# Substitutions in a minibinder against a DsrE family protein

The target is a DsrE family protein from Pasteurellaceae, and the sequence used may be one domain of it. The site centers on an exposed helix, the loop leading into it and the edge of a neighboring helix.

Target sequence: MQKILFILNDSPYGGEKTFNGLRFAINLQEDHGKEVDIKLFCFSDSILSGLAGQNPNEGSNVQQLMDILIAQGAEVKLCTSCVKARGLLDAKLIDGVTLGTLDDVSDWTLWADKVISF

Starting minibinder, 66 residues: NEEERRLRRLRTAIRRFEEVAEEGPLSESQRADQKENIRHLLKAAKNAGSEEDYNYAEKVFEKYLQ

The two are predicted to dock like this:
Amino acid sequence: MQKILFILNDSPYGGEKTFNGLRFAINLQEDHGKEVDIKLFCFSDSILSGLAGQNPNEGSNVQQLMDILIAQGAEVKLCTSCVKARGLLDAKLIDGVTLGTLDDVSDWTLWADKVISF
Amino acid sequence: NEEERRLRRLRTAIRRFEEVAEEGPLSESQRADQKENIRHLLKAAKNAGSEEDYNYAEKVFEKYLQ
Repeated sequence: MQKILFILNDSPYGGEKTFNGLRFAINLQEDHGKEVDIKLFCFSDSILSGLAGQNPNEGSNVQQLMDILIAQGAEVKLCTSCVKARGLLDAKLIDGVTLGTLDDVSDWTLWADKVISF
Repeated sequence: NEEERRLRRLRTAIRRFEEVAEEGPLSESQRADQKENIRHLLKAAKNAGSEEDYNYAEKVFEKYLQ
């Protein structure tokens, strides 16, 4: 069992980093799901990926990618201070997404065999 | 319990794809993304051993083939 922590930092829209990180995590879980245990932690603007009600007029729907990853069994947390700094503490989150702290990401980093940042 | 939560979230994800297909026009690139993304849910349902969820995902996928 490979324990893999994905860390996202970039906005879900206007760039490709979050899109590529989510696609990679999904592909790992899909093709190697018996061999991987994936956790995803979102910092900075990437916390927007965890909000419910995403409906872009153009491009890929990042909420759908998040829904897939969670349905595959990944655990997802958003940085609480990052959410707070953006005035989003009362925002509705995707079902299966929770808030986390630096202690959580520290625990997850020590848990992981590999840490991959986007 | 954990398995039941995963199956419930899988069904929710499939339902959201169905709702997107029904709600409005998608660009050609968005339709391509929908096709790719629903295939992930088909595989997730197969890996979970849920024939019911697989058949549901397959029905939704067919909407994007047409």

All structures and effects on binding described here are computed predictions, not measurements.

The binder starts with two helices against the site. Its first lies along the target helix running from Gln63 to Ala71. Its second reaches from the target loop at Pro56 to Ser60, across target Ile68, to target Ile26 and Glu30. Each design is made from the running best and compared with it.

## Arg9Ile, Val20Phe and Asn37Ala

The first design has isoleucine in place of Arg9, phenylalanine in place of Val20 and alanine in place of Asn37, and is disfavored by the calculation. Binder position 9 moves from target Ile70 to Asp67, a charged neighbor that probably suits isoleucine poorly. The phenylalanine reaches target Asn55, and the alanine touches target Gln64 and Ile68. No single substitution can be blamed.

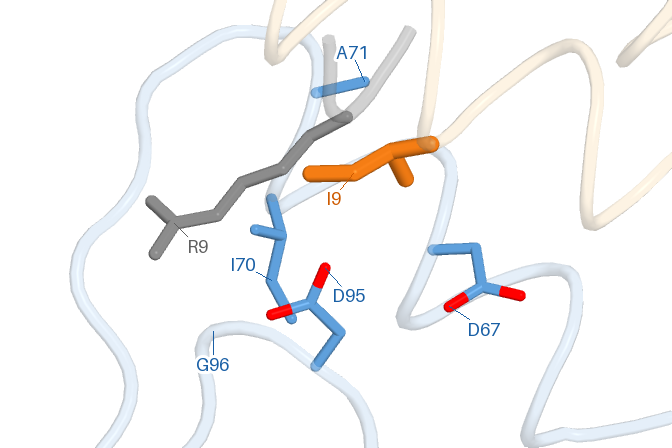
Isoleucine in place of Arg9 near target Asp67 and Ile70, with the old side chain gray, the new one orange and target residues blue. These views use one predicted model apiece and draw its polar contacts as dashes; the text follows the consensus of the predictions, so the two can differ.

## Leu10Arg

With arginine in place of Leu10, the design is disfavored. The leucine, in the first helix, rests against target Ala71, which the arginine hardly reaches. A small nonpolar patch is probably better covered by leucine than by a long, charged side chain.

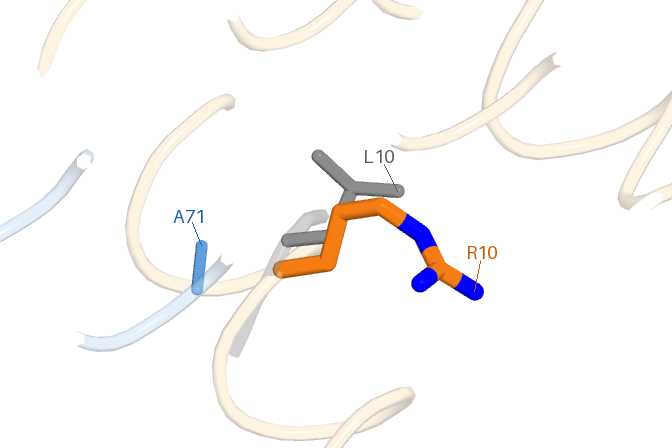
Arginine in place of Leu10, beside target Ala71.

## Glu3Lys

Lysine in place of Glu3 is strongly favored by the calculation and becomes part of the running best. Neither residue, near the start of the first helix, makes lasting contact with the target. Elsewhere, binder Glu23 gains a hydrogen bond to target Asn55, while binder Gln34 loses one to target Gln64. These contacts do not explain so large a gain, though longer-range attraction to the acidic target might contribute.

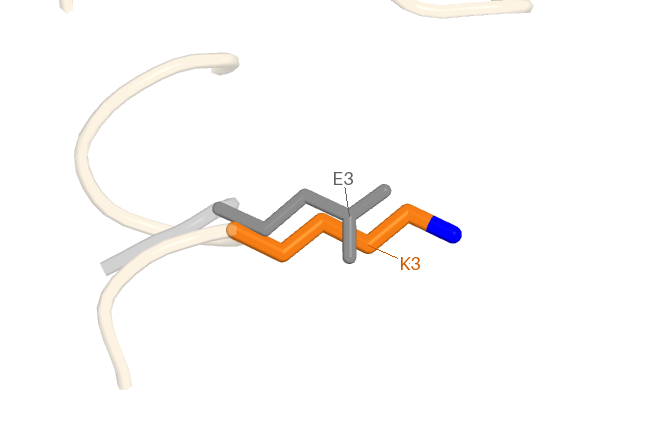
Lysine in place of Glu3, with no target residue near enough to show.

## His40Lys

The calculation disfavors lysine in place of His40. Both side chains extend from the second helix onto target Ile26 and Ile68, and a hydrogen bond to target Glu30 becomes a salt bridge. Among other shifts, binder Arg8 gains a salt bridge to target Asp95, and binder Lys43 loses one to target Asp31. A ring may cover the two isoleucines better than a flexible chain does.

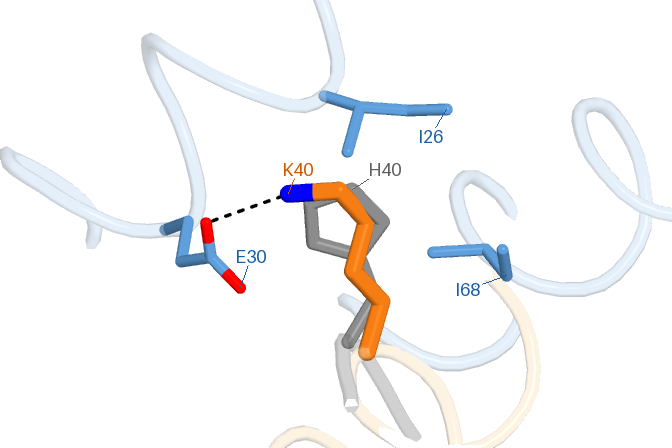
Lysine in place of His40, among target Ile26, Glu30 and Ile68.

## Arg16Tyr

Tyrosine in place of Arg16 is disfavored. This first-helix position gives up a salt bridge with target Asp67. The tyrosine instead lies against target Asn61, Gln63 and Gln64, hydrogen bonding to that asparagine and to the backbone of target Gln54. The new bonds may fail to repay the cost of taking those polar groups out of water.

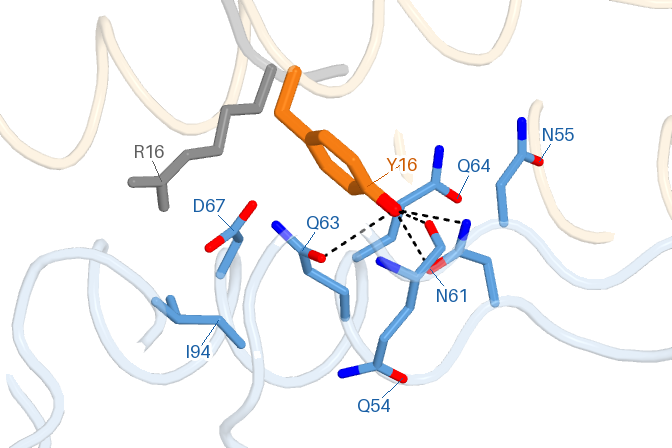
Tyrosine in place of Arg16, with target Gln54, Asn61, Gln63, Gln64 and Asp67.

## Leu10Val, Glu23Arg and Leu41Trp

A design with valine in place of Leu10, arginine in place of Glu23 and tryptophan in place of Leu41 is strongly disfavored. Beforehand, the leucines touch target Ala71 and Ile68, respectively, and the loop glutamate hydrogen bonds to target Asn55. The variant has no reliable predicted placement. Resizing both nonpolar side chains could spoil the fit, but the cause is unresolved.

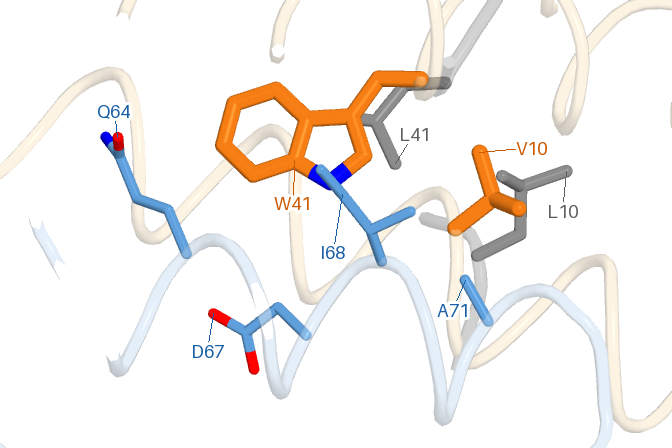
Tryptophan in place of Leu41 and valine in place of Leu10, near target Ile68 and Ala71.

## Arg6Asp, Arg16Tyr and Asp33Leu

Together, aspartate in place of Arg6, tyrosine in place of Arg16 and leucine in place of Asp33 are strongly disfavored. The original residues bond to the target's Gln72 backbone, Asp67 and Ser60, respectively. The new complex is too uncertain to read, though removing polar links from both helices at once is a plausible cost.

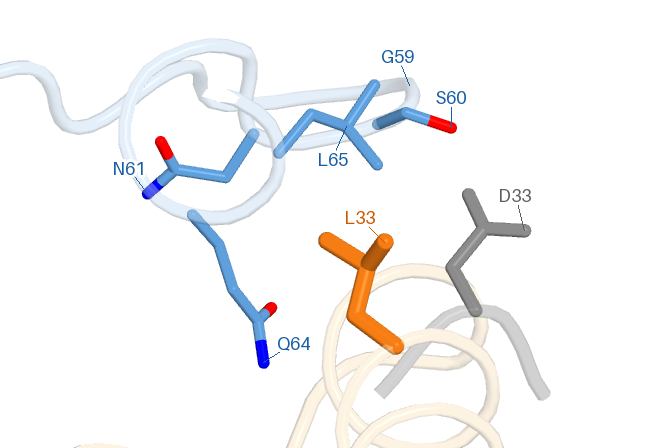
Leucine in place of Asp33, near target Ser60, Gln64 and Leu65.

## Leu10Glu, Arg16Ile and Lys43Leu

Glutamate in place of Leu10, isoleucine in place of Arg16 and leucine in place of Lys43 give a strongly disfavored design. The side chains that formed salt bridges to target Asp67 and Asp31 are gone, and a charge replaces the cover over target Ala71. Any of these could matter, as the calculation settles on no dependable arrangement.

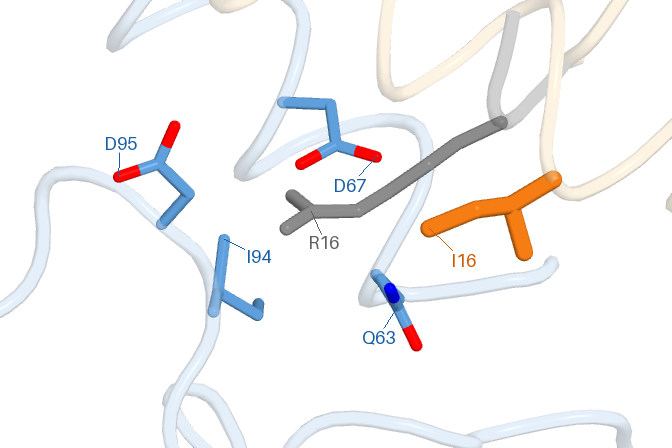
Isoleucine in place of Arg16, overlaid on the earlier pose near target Gln63 and Asp67.

## Gln30Phe

Phenylalanine in place of Gln30 is strongly disfavored by the calculation. From the second helix, the glutamine hydrogen bonds to the backbone of target Pro56, Asn57 and Gly59. Phenylalanine keeps only the contact with target Glu58, and binder Lys43 also loses its salt bridge to target Asp31. This exposed loop backbone appears to need a hydrogen-bonding partner, which a phenyl ring cannot supply.

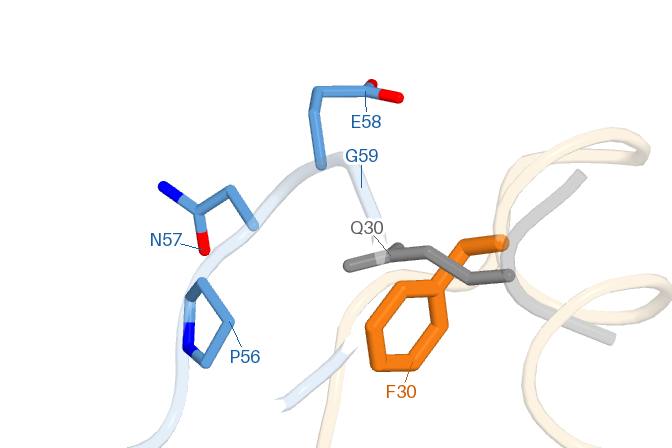
Phenylalanine in place of Gln30, beside the target loop from Pro56 to Gly59.

## Leu10Glu, Gln34Tyr and Arg39Leu

This design carries glutamate in place of Leu10, tyrosine in place of Gln34 and leucine in place of Arg39, and the calculation strongly disfavors it. Its contacts cannot be assigned with confidence. In the running best, the glutamine only grazes target Gln64 and the arginine has no consistent partner. Suspicion therefore falls on the charge facing target Ala71, although that substitution is not isolated.

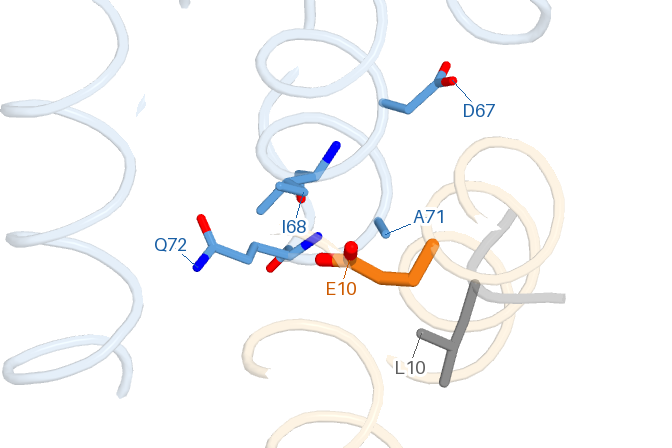
Glutamate in place of Leu10, overlaid on the earlier pose near target Ile68 and Ala71.

## Lys43Glu

The calculation disfavors glutamate in place of Lys43. The lysine, in the second helix, lies against target Glu30 and forms a salt bridge with target Asp31. Glutamate keeps the first contact but loses the bridge, and is probably repelled by this acidic pair.

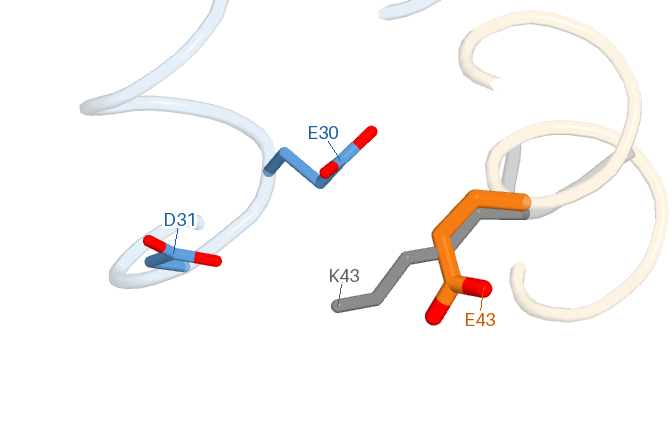
Glutamate in place of Lys43, facing target Glu30 and Asp31.

## Arg9Asp, Phe17Gln and His40Met

With aspartate in place of Arg9, glutamine in place of Phe17 and methionine in place of His40, the design is strongly disfavored. The aspartate still touches target Ile70, and the glutamine adds a hydrogen bond to target Gln64. Methionine stays on target Ile26 and Ile68 but loses the bond to target Glu30. With further contacts gained elsewhere, these changes do not readily explain the size of the drop.

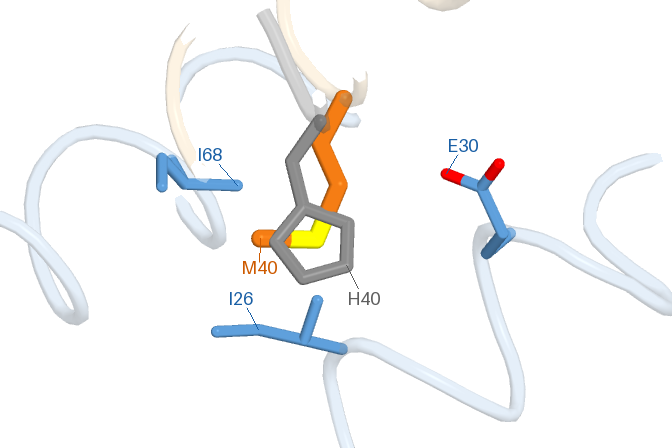
Methionine in place of His40, with target Ile26, Glu30 and Ile68.

## Arg16Phe, Asp33Glu and His40Phe

Phenylalanine in place of Arg16, glutamate in place of Asp33 and phenylalanine in place of His40 are favored together, and all three are carried forward. Binder Phe16 rests on target Gln63 and Gln64, giving up the salt bridge to target Asp67. Binder Glu33 preserves the hydrogen bond to target Ser60. Binder Phe40 covers target Ile26, Glu30 and Ile68 without histidine's hydrogen bond, and binder Arg8 gains a salt bridge to target Asp95. Better nonpolar coverage may help, but the credit cannot be divided.

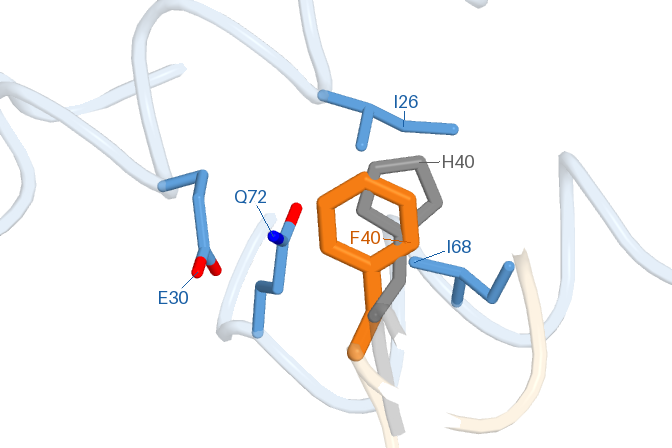
Phenylalanine in place of His40, among target Ile26, Glu30 and Ile68.

## Arg9Tyr

Tyrosine in place of Arg9 leaves the prediction essentially unchanged, so the running best keeps arginine. Both lie against target Ile70 and Gly96, and tyrosine also touches target Asp95. The ring seems to offer a surface comparable to arginine's long side chain.

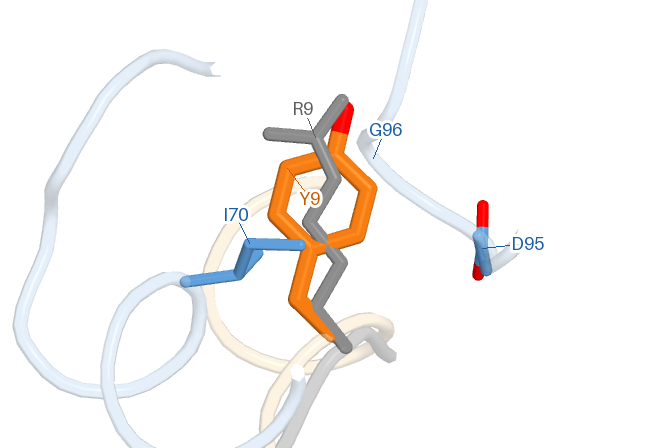
Tyrosine in place of Arg9, beside target Ile70, Asp95 and Gly96.

## Arg9Tyr, Phe17Ala and Ala44Ile

Combining tyrosine in place of Arg9, alanine in place of Phe17 and isoleucine in place of Ala44 is strongly disfavored, with no trustworthy placement of the binder. Since the tyrosine alone is neutral, the other two are likelier causes. One removes a ring from target Gln64 and Ile68, and the other may crowd target Ala71.

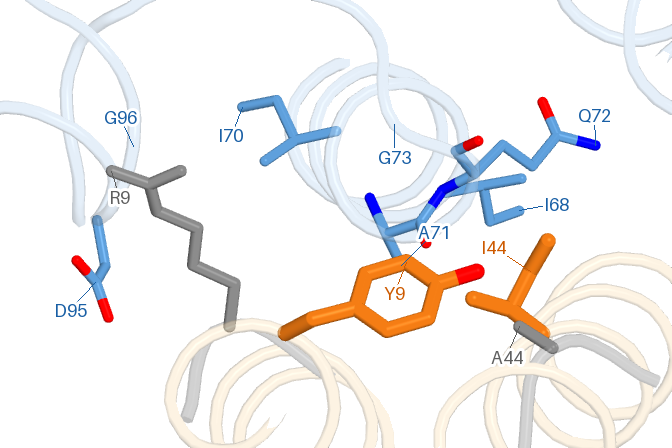
Tyrosine in place of Arg9 and isoleucine in place of Ala44, overlaid on the earlier pose near target Ile70, Ala71 and Gln72.

## Arg8Lys, Phe16Tyr and Phe40His

A design with lysine in place of Arg8, tyrosine in place of Phe16 and histidine in place of Phe40 is disfavored. Lysine retains the salt bridge to target Asp95. Tyrosine hydrogen bonds to the target's Gln54 backbone and Asn61, and histidine to target Glu30. Added hydrogen bonds again bring no improvement, consistent with the earlier single tyrosine substitution at binder position 16.

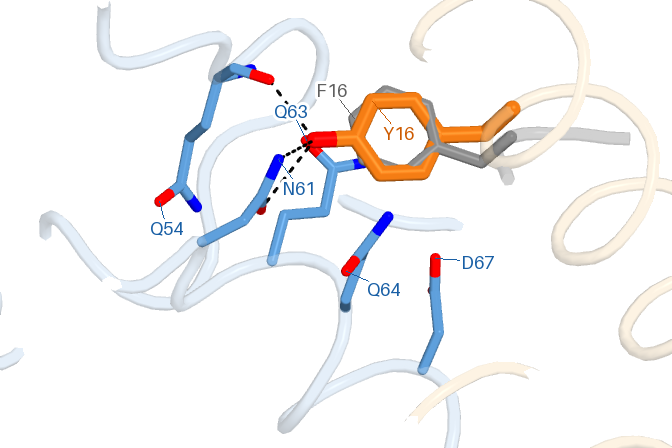
Tyrosine in place of Phe16, with target Gln54, Asn61 and Gln63.

## Arg9Lys, Phe16Met and Gln30Glu

Lysine in place of Arg9, methionine in place of Phe16 and glutamate in place of Gln30 are strongly disfavored as a set. The first two originally touch target Ile70 and Gly96, and target Gln63 and Gln64, respectively, but the new geometry is uncertain. One possible cause is that charged glutamate cannot donate the hydrogen bonds that glutamine offers the backbone of target Pro56 and Gly59.

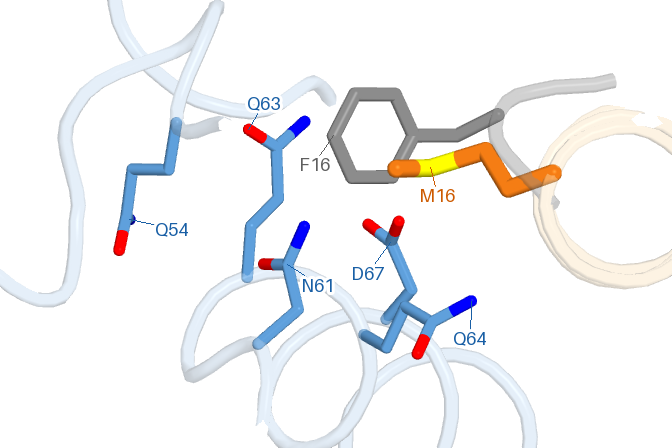
Methionine in place of Phe16, near target Gln63, Gln64 and Asp67.

## Phe16Ser, Glu23Phe and Lys43Arg

With serine in place of Phe16, phenylalanine in place of Glu23 and arginine in place of Lys43, the design is favored and becomes the running best. Serine hydrogen bonds to target Gln63 and Asp67. In the binder's loop, phenylalanine spreads over target Gly53, Gln54 and Asn55, where glutamate made only slight contact. Arginine keeps a salt bridge to target Glu30.

The binder also shifts: its Leu10 meets target Ala71, its Arg9 bonds to the backbone of target Gly73, and its Arg8 and Leu41 leave target Asp95 and Ile68. The gain cannot be assigned to one substitution.

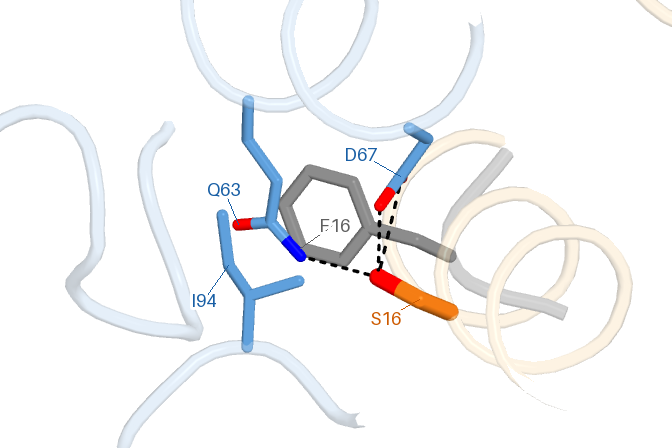
Serine in place of Phe16 near target Gln63, Asp67 and Ile94, with the old binder overlaid on the new pose.

## The resulting sequence

The overall best design is: NEKERRLRRLRTAIRSFEEVAEFGPLSESQRAEQKENIRFLLRAAKNAGSEEDYNYAEKVFEKYLQ

It differs from the start by carrying Lys3, Ser16, Phe23, Glu33, Phe40 and Arg43. The calculation strongly favors it over the starting design and predicts its interface with confidence.

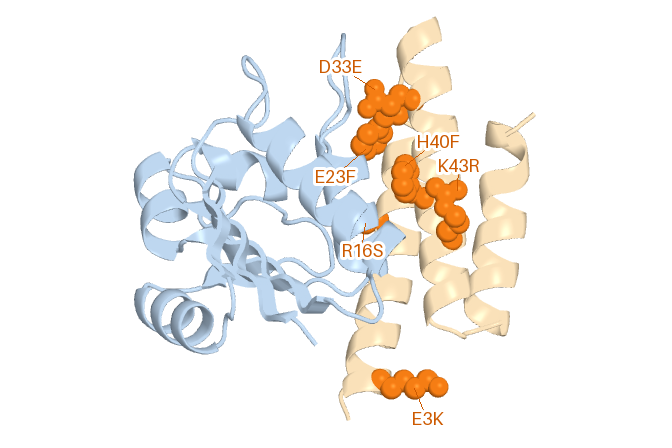
The whole final complex, with the target pale blue, the binder pale orange and side chains that differ from the start as orange spheres.

## What this target wants from a binder

At the target loop, the predictions favor polar partners: glutamine at binder position 30 for the backbone of target Pro56 and Gly59, and an acidic residue at 33 for target Ser60. Along the target helix, they favor keeping binder Leu10 on target Ala71 and, less certainly, binder Phe17 beside target Gln64. A ring at binder position 40 appears to suit target Ile26 and Ile68, and a positive charge at 43 suits target Glu30 and Asp31. Lysine at binder position 3 gives the only isolated gain, despite having no steady contact.

Binder Ser16, bonding to target Gln63 and Asp67, and binder Phe23, covering target Gly53 to Asn55, are supported only in combination. Binder position 9 accepts arginine or tyrosine.

In the binder, the predictions argue against a charge at 10, tyrosine at 16, phenylalanine at 30, lysine at 40 and glutamate at 43. Changing several established contacts at once is usually disfavored, and extra hydrogen bonds alone do not ensure stronger predicted binding.